# Fitting a helical minibinder to integration host factor alpha

A greasy surface bordered by charges poses a double problem: a binder must cover the hydrocarbon closely while giving the polar groups compatible neighbours. This site on integration host factor subunit alpha, a DNA-bending protein from Bacillota, offered such a mixture, spread over helices, strands and a loop.

Target sequence: MASTNEVVYKKDLVVELAEKENLTKVEAERRIDVVFDMVTEKLEAGKDVKLANFFNFFNRKRGEKKAKNPQTGEDMIIHATKTVVAKMTKPLKDRIQGKK

Starting binder, 77 residues: HNNSSKKLSKRAQRLREILELIMMFALRALELGKKNEGKIKKALDAAEEGFNEALGSDDADVEAAEKAFEKFEKAVQ

A model of the two together, with the target as the first chain:
């Protein structure tokens, strides 16, 4: 099943940026990659990234939780790990839904 | 802060891939929302939840994020 009919891929964004900014596709891709790399690096460093009119990305600790060891049945603690939470901003939700 | 490097750990690479998918999702959602107001609201909430499940998995599950995007596309059509 081809799921690509209506899907927007990174390459489509690269093509649009190249056209809008009069760049080669290689140059457009590099610029997009720099932005993604910067956001990723901030999140890996434990910082939140808030992009007005788009998404807010928060660095959170996934809390400790108790679980059963599936092999022994004994109680165990799964230790907290770092996670990222993405929250769509209200302005973006409103735009997508046709609100102003 | 890393060494000015473009090299990311494996988890960081997966996180970056999911962030790319989220940005592409937002652009696609803006396009589809112009035509599908009633369907788009429910689909947006589900997609956000799906992306957060992918982000919250132990190793940032790129496949789950891809599926969330595909599911969004199907739900809006």
């Amino acid at each position: 099943m081809a799921s690509t009919n209506e899907v927007v891929y990174k390459k489509d964004l690269v093509v649009e940026l190249a056209e809008k900014e009069n760049l080669t596709k290689v140059e457009a891709e590099r610029r997009i990659d720099v932005v993604f790399d910067m956001v990723t690096e901030k999140l890996e460093a434990g910082k939140d990234v808030k992009l007005a009119n788009f998404f807010n990305f928060f660095n959170r600790k996934r809390g400790e939780k108790k679980a059963k060891n599936p092999q022994t049945g004994e109680d165990m603690i799964i230790h907290a790990t770092k996670t990222v939470v993405a929250k769509m901003t209200k302005p973006l939700k409103d735009r997508i839904q046709g609100k102003k | 802060h890393n060494n000015s490097s473009k090299k990311l750990s494996k988890r960081a690479q997966r996180l970056r891939e999911i962030l790319e998918l989220i940005m592409m999702f937002a652009l696609r959602a803006l396009e589809l929302g112009k035509k599908n107001e009633g369907k788009i609201k429910k689909a947006l909430d589900a997609a956000e939840e799906g992306f957060n499940e992918a982000l919250g998995s132990d190793d940032a599950d790129v496949e789950a994020a891809e599926k969330a995007f595909e599911k969004f596309e199907k739900a809006v059509q």

All structures and outcomes here are computed, so they are plausible predictions that no measurement has checked.

The binder began with helix 1 lying across the target's helices and aromatic strand residues, and helix 2 running from target Q97 to the strand around target V84. Each round altered the best design so far, called the parent. Residues belong to the binder unless marked as the target's.

## 1. L44F and L55F

Changing L44 and L55 to phenylalanine gave a large predicted loss. In the parent, these helix 2 leucines rested against target M88 and I96, and target V84, respectively. The variant could not be placed reliably on the target. Rigid rings may have been too bulky for one or both spots.

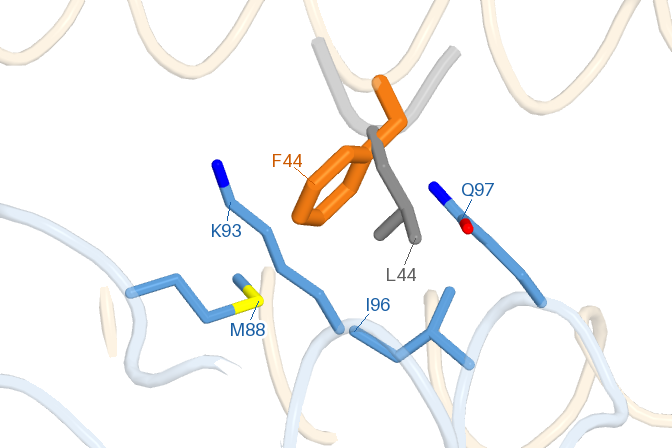
L44F near target M88, K93, I96 and Q97, with the old side chain gray, the new one orange and target residues blue. These views use one predicted model apiece and draw its polar contacts as dashes; the text follows the consensus of the predictions, so the two can differ.

## 2. I40R and L44Q

With I40R and L44Q, predicted affinity fell sharply. On helix 2, R40 kept isoleucine's contact with target I96 but lost target Q97, while Q44 kept target M88 but lost target I96. K41 also left target Q97, although Q77 reached target N5. Polar side chains probably covered this greasy patch poorly.

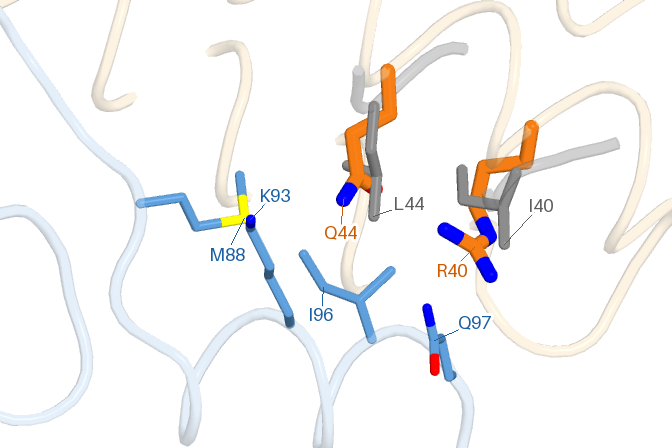
I40R and L44Q beside target M88, K93, I96 and Q97.

## 3. L19Y and R28K

The L19Y and R28K variant badly underperformed in silico. On helix 1, L19 had nestled among target V39, T40, L43 and F57, and R28 had hydrogen-bonded to the backbone of target E6. No dependable binding arrangement emerged. Tyrosine may have crowded the pocket, or the shorter lysine may have missed the backbone.

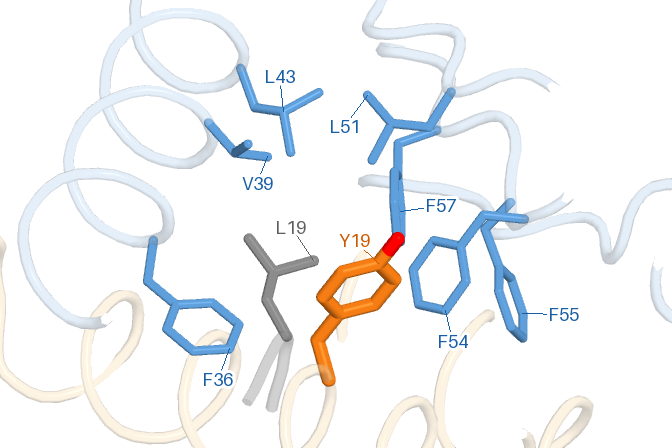
L19Y, overlaid on the parent's pose, among target F36, V39, L43 and F57.

## 4. L30F and E73D

Combining L30F with E73D produced a steep predicted loss. L30, late in helix 1, had touched target L92, R95 and I96; phenylalanine lost target L92, perhaps because its flat ring could not settle as deeply. On helix 3, E73 had only grazed target E6 and V7, and aspartate made no lasting contact. M24 also lost target K10.

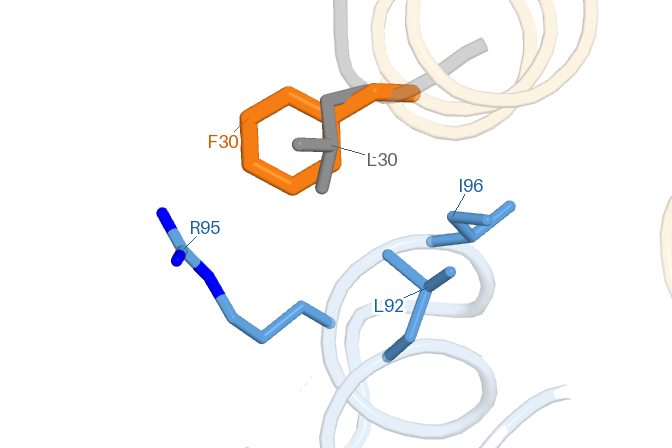
L30F next to target L92, R95 and I96.

## 5. A26L and K34E

A design carrying A26L and K34E was predicted to bind much more weakly. Both sit in helix 1, where A26 had lain against target F54 and K34 had brushed target I96. The variant's placement was uncertain. Leucine may have needed more room than alanine's methyl group, though the charge reversal could also have mattered.

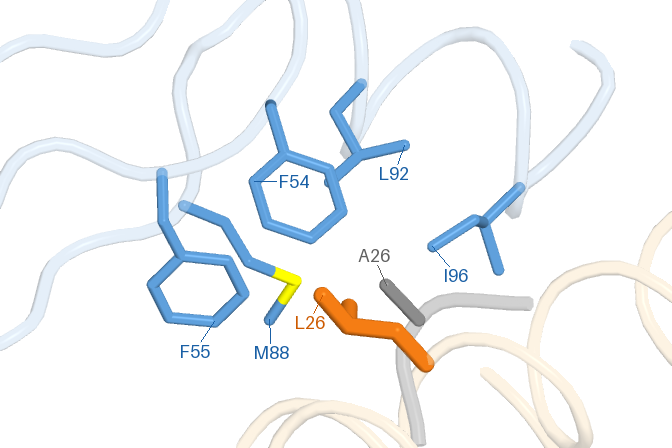
A26L with target F54, F55, M88, L92 and I96.

## 6. N52L and F69N

Predicted affinity decreased greatly with N52L and F69N, and the modelled complex was unreliable. N52 on helix 2 had touched target V85 and A86 and hydrogen-bonded to the latter's backbone, which a leucine side chain cannot do. F69 on helix 3 had no persistent target contact, but replacing it may have loosened the binder's own fold.

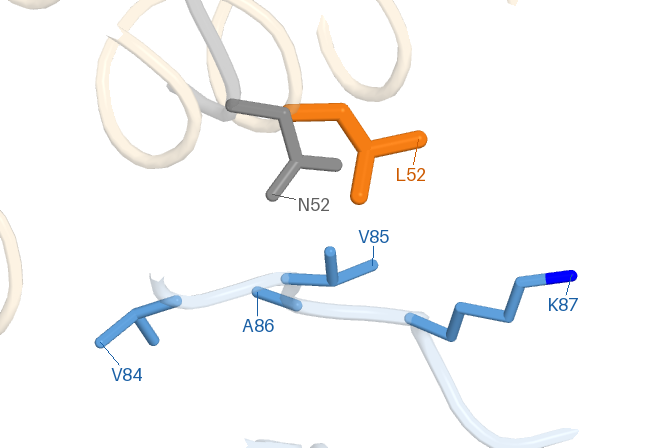
N52L alongside target V84, V85, A86 and K87.

## 7. I22E and D45Y

I22E with D45Y brought a large predicted loss. I22 on helix 1 had leaned on target F55 and F57, and D45 on helix 2 had formed a salt bridge with target K93. The variant found no convincing position. Burying a carboxylate against aromatic rings is likely to be costly, and tyrosine lacks the charge for that bridge.

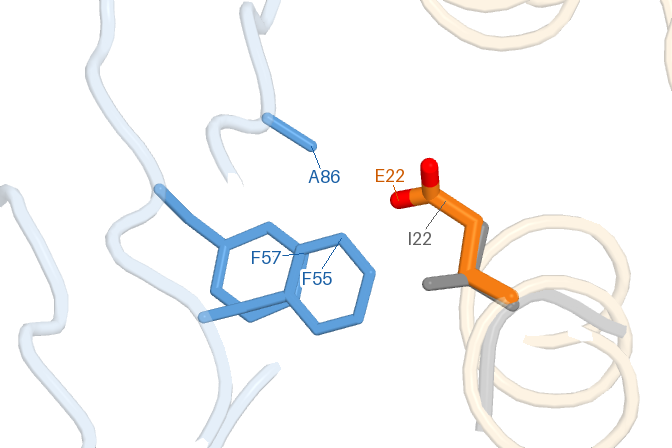
I22E facing target F55, F57 and A86.

## 8. R16K and M24L

The R16K and M24L variant outperformed the parent in silico and replaced it. On helix 1, K16 preserved arginine's salt bridges to target D33 and D37 and its contact with target F36, while adding target T40. L24 met the same target residues as methionine: V8, Y9, K10 and L13. Lysine may have fitted better, or the less flexible leucine may have paid less to be held still.

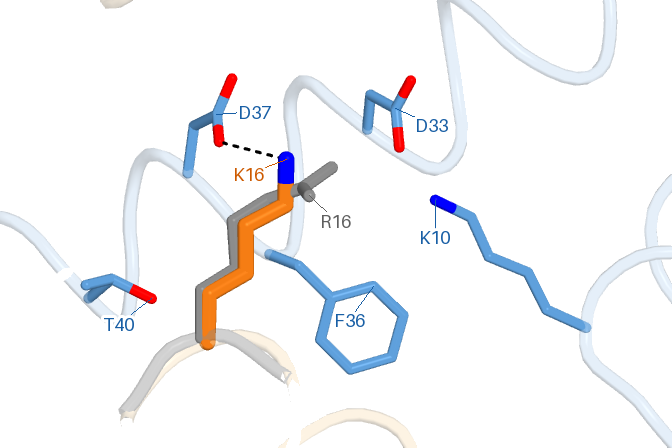
R16K among target K10, D33, F36, D37 and T40.

## 9. S9K and A29M

Introducing S9K and A29M lowered predicted affinity drastically. S9, in the loop before helix 1, had been just within reach of target E44, while A29, within the helix, sat against target I96. The variant had no trustworthy docked structure. Lysine should suit a nearby glutamate, so crowding by methionine seems the likelier, though unproven, cause.

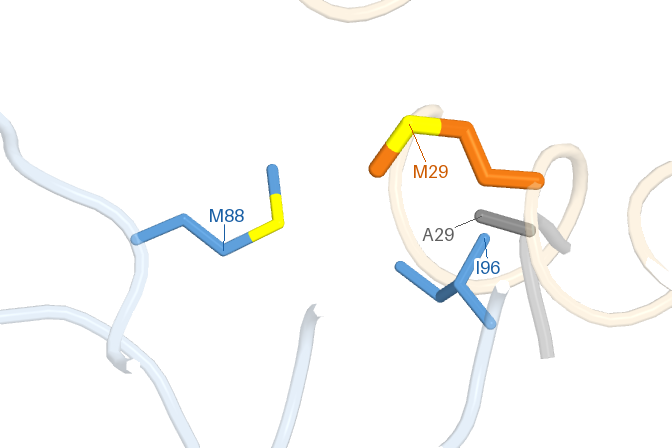
A29M near target M88 and I96.

## 10. L27M and L30F

Together, L27M and L30F underperformed by a wide margin in silico. On helix 1, M27 retained leucine's contact with target L13, but F30 kept only target R95, losing L92 and I96. Phenylalanine had also missed target L92 in round 4, suggesting a poor fit, although it was never tested alone.

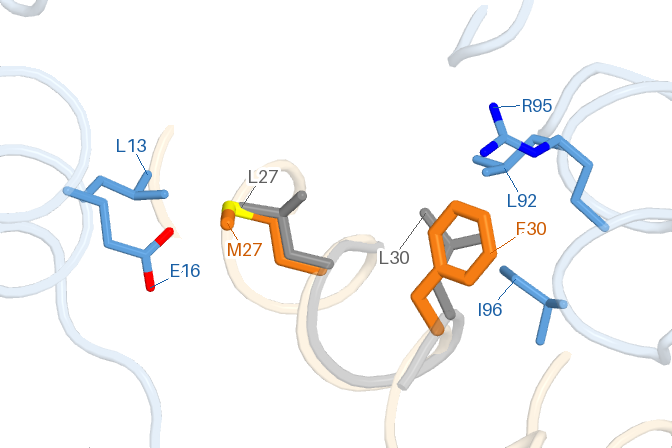
L27M and L30F with target L13, L92, R95 and I96.

## 11. I22G and E48G

The glycine pair I22G and E48G was predicted to bind far more weakly, with no well-defined complex. I22 had covered target F55 and F57, while E48 on helix 2 had touched target K87 and hydrogen-bonded to the backbone of target M88. Glycine offers no side chain for either job and may also have destabilized both helices.

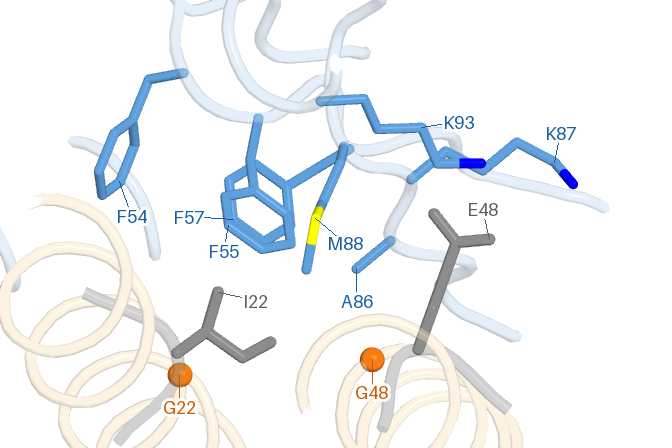
I22G and E48G opposite target F55, F57, K87 and M88.

## 12. N52S and E73R

N52S and E73R resulted in a predicted loss. S52 still hydrogen-bonded to the backbone of target A86 and touched target V85, but no longer nestled against target A86. R73 gave up glutamate's faint contacts with target E6 and V7.

Elsewhere, D45 paired with target K93 and L55 reached target F57, while R11, L15 and D58 lost target K82, V84 and R62, respectively. The surviving hydrogen bond may explain why this setback was milder than round 6, but the accompanying changes differed.

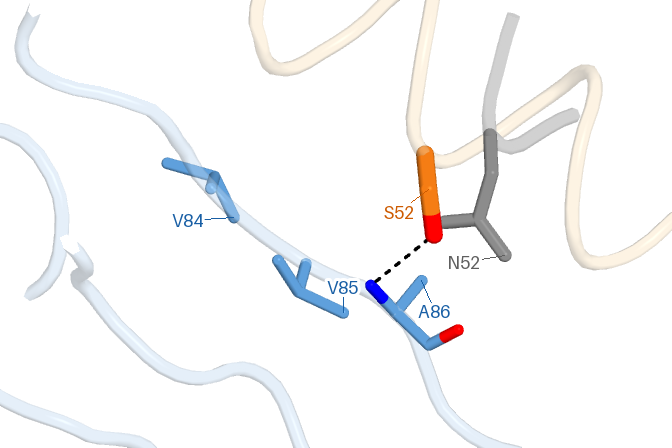
N52S beside target V84, V85 and A86.

## 13. L27N and L55N

Swapping L27 and L55 for asparagine caused a major predicted loss. These leucines had covered target L13 and V84, respectively, and the variant's orientation could not be established. Small polar amides were probably poor partners for those hydrocarbon side chains.

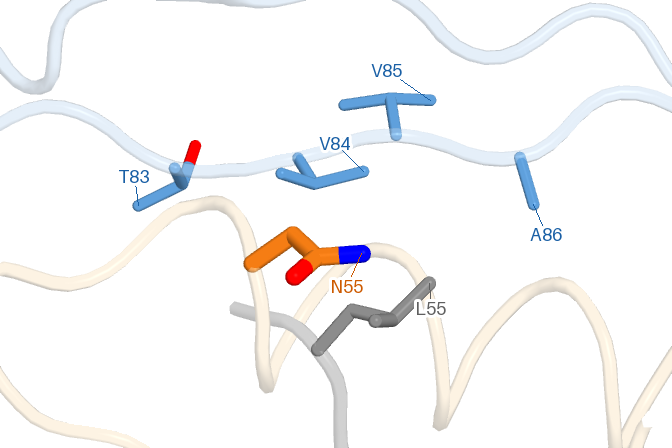
L55N, superimposed on the parent's pose, near target T83, V84, V85 and A86.

## 14. M23L and A60M

M23L with A60M gave a predicted gain, and both were carried forward. In helix 1, L23 touched target F36 and F54 just as methionine had. In the loop after helix 2, M60 skimmed target V84, where alanine had made no regular contact. A snugger leucine or extra hydrophobic cover might have helped, but such similar contacts do not settle the cause.

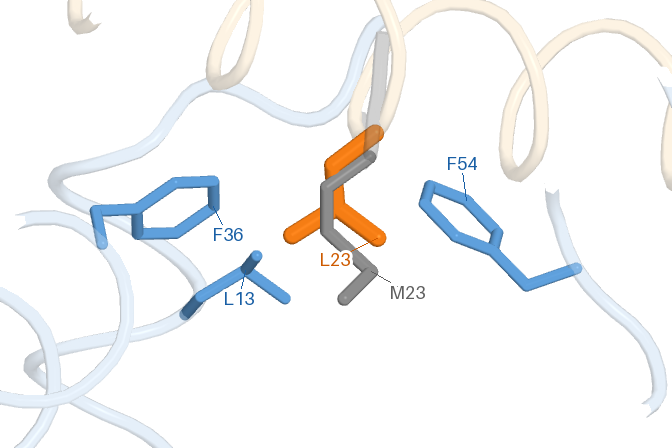
M23L with target L13, F36 and F54.

## 15. K16R and L19I

The K16R and L19I design was predicted to bind more weakly. R16 kept the salt bridges to target D33 and D37 and lay more closely against both. Like lysine in this parent, it sat near the positive target K10. I19 retained target F36, V39 and F57 but lost target L43, while L24 gained target K10. Isoleucine's branch near the backbone may have shortened its reach, though arginine's return could also have contributed.

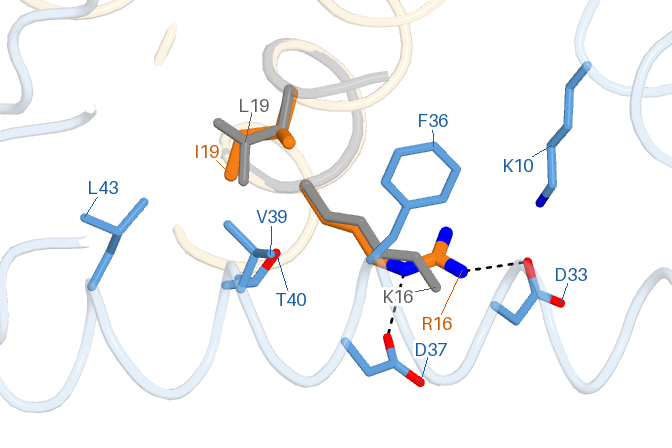
K16R and L19I among target D33, F36, D37, V39 and L43.

## 16. L24I and E31Q

Predicted affinity increased with L24I and E31Q, and both were kept. By now L24 touched only target Y9, whereas I24 reached target V8 too. Late in helix 1, E31 had lacked a stable partner, but Q31 hydrogen-bonded to the backbone of target E6. L27 also gained target V8, and R28 and F69 gained target V7. Branching at position 24 and a neutral hydrogen-bond donor at 31 may together have drawn this target loop closer.

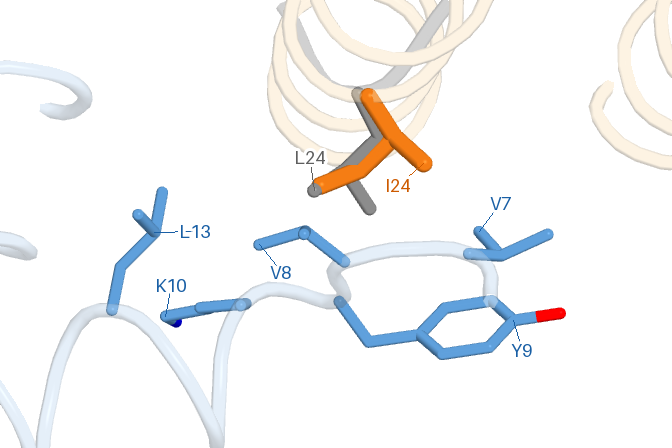
L24I beside target V7, V8, Y9, K10 and L13.

## What the target wants

The best design came from round 16 and carried R16K, M23L, M24I, E31Q and A60M. It far outperformed the starting binder in silico, with a confidently modelled interface.

Final binder: HNNSSKKLSKRAQRLKEILELILIFALRALQLGKKNEGKIKKALDAAEEGFNEALGSDDMDVEAAEKAFEKFEKAVQ

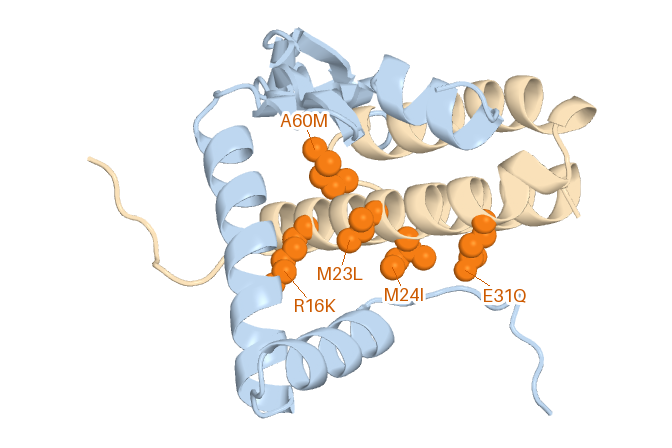
The final complex, with the target pale blue, the binder pale orange and side chains that differ from the start as orange spheres.

Because changes came in pairs, preferences at single positions remain inferences. The predictions favor a closely fitted aliphatic core on helix 1: L19 reaching target L43, I22 and L23 against the target's phenylalanines, I24 and L27 at target V8, and L30 reaching target L92. Small alanines appear to suit positions 26 and 29. On helix 2, they favor hydrophobic I40 and L44 at target I96, and L55 at target V84, which the loop residue M60 also touched in the final model.

Around that core, the predictions favor a positive residue at 16, preferably lysine, facing target D33 and D37, and polar Q31, E48 and N52 meeting the backbone of target E6, M88 and A86. Untested salt bridges from R11, E20 and D58 to target E44, K10 and R62 completed the rim. The predictions argue against aromatic replacements for the core leucines, enlarged alanines, polar groups on greasy patches, and glycines in the contacting helices.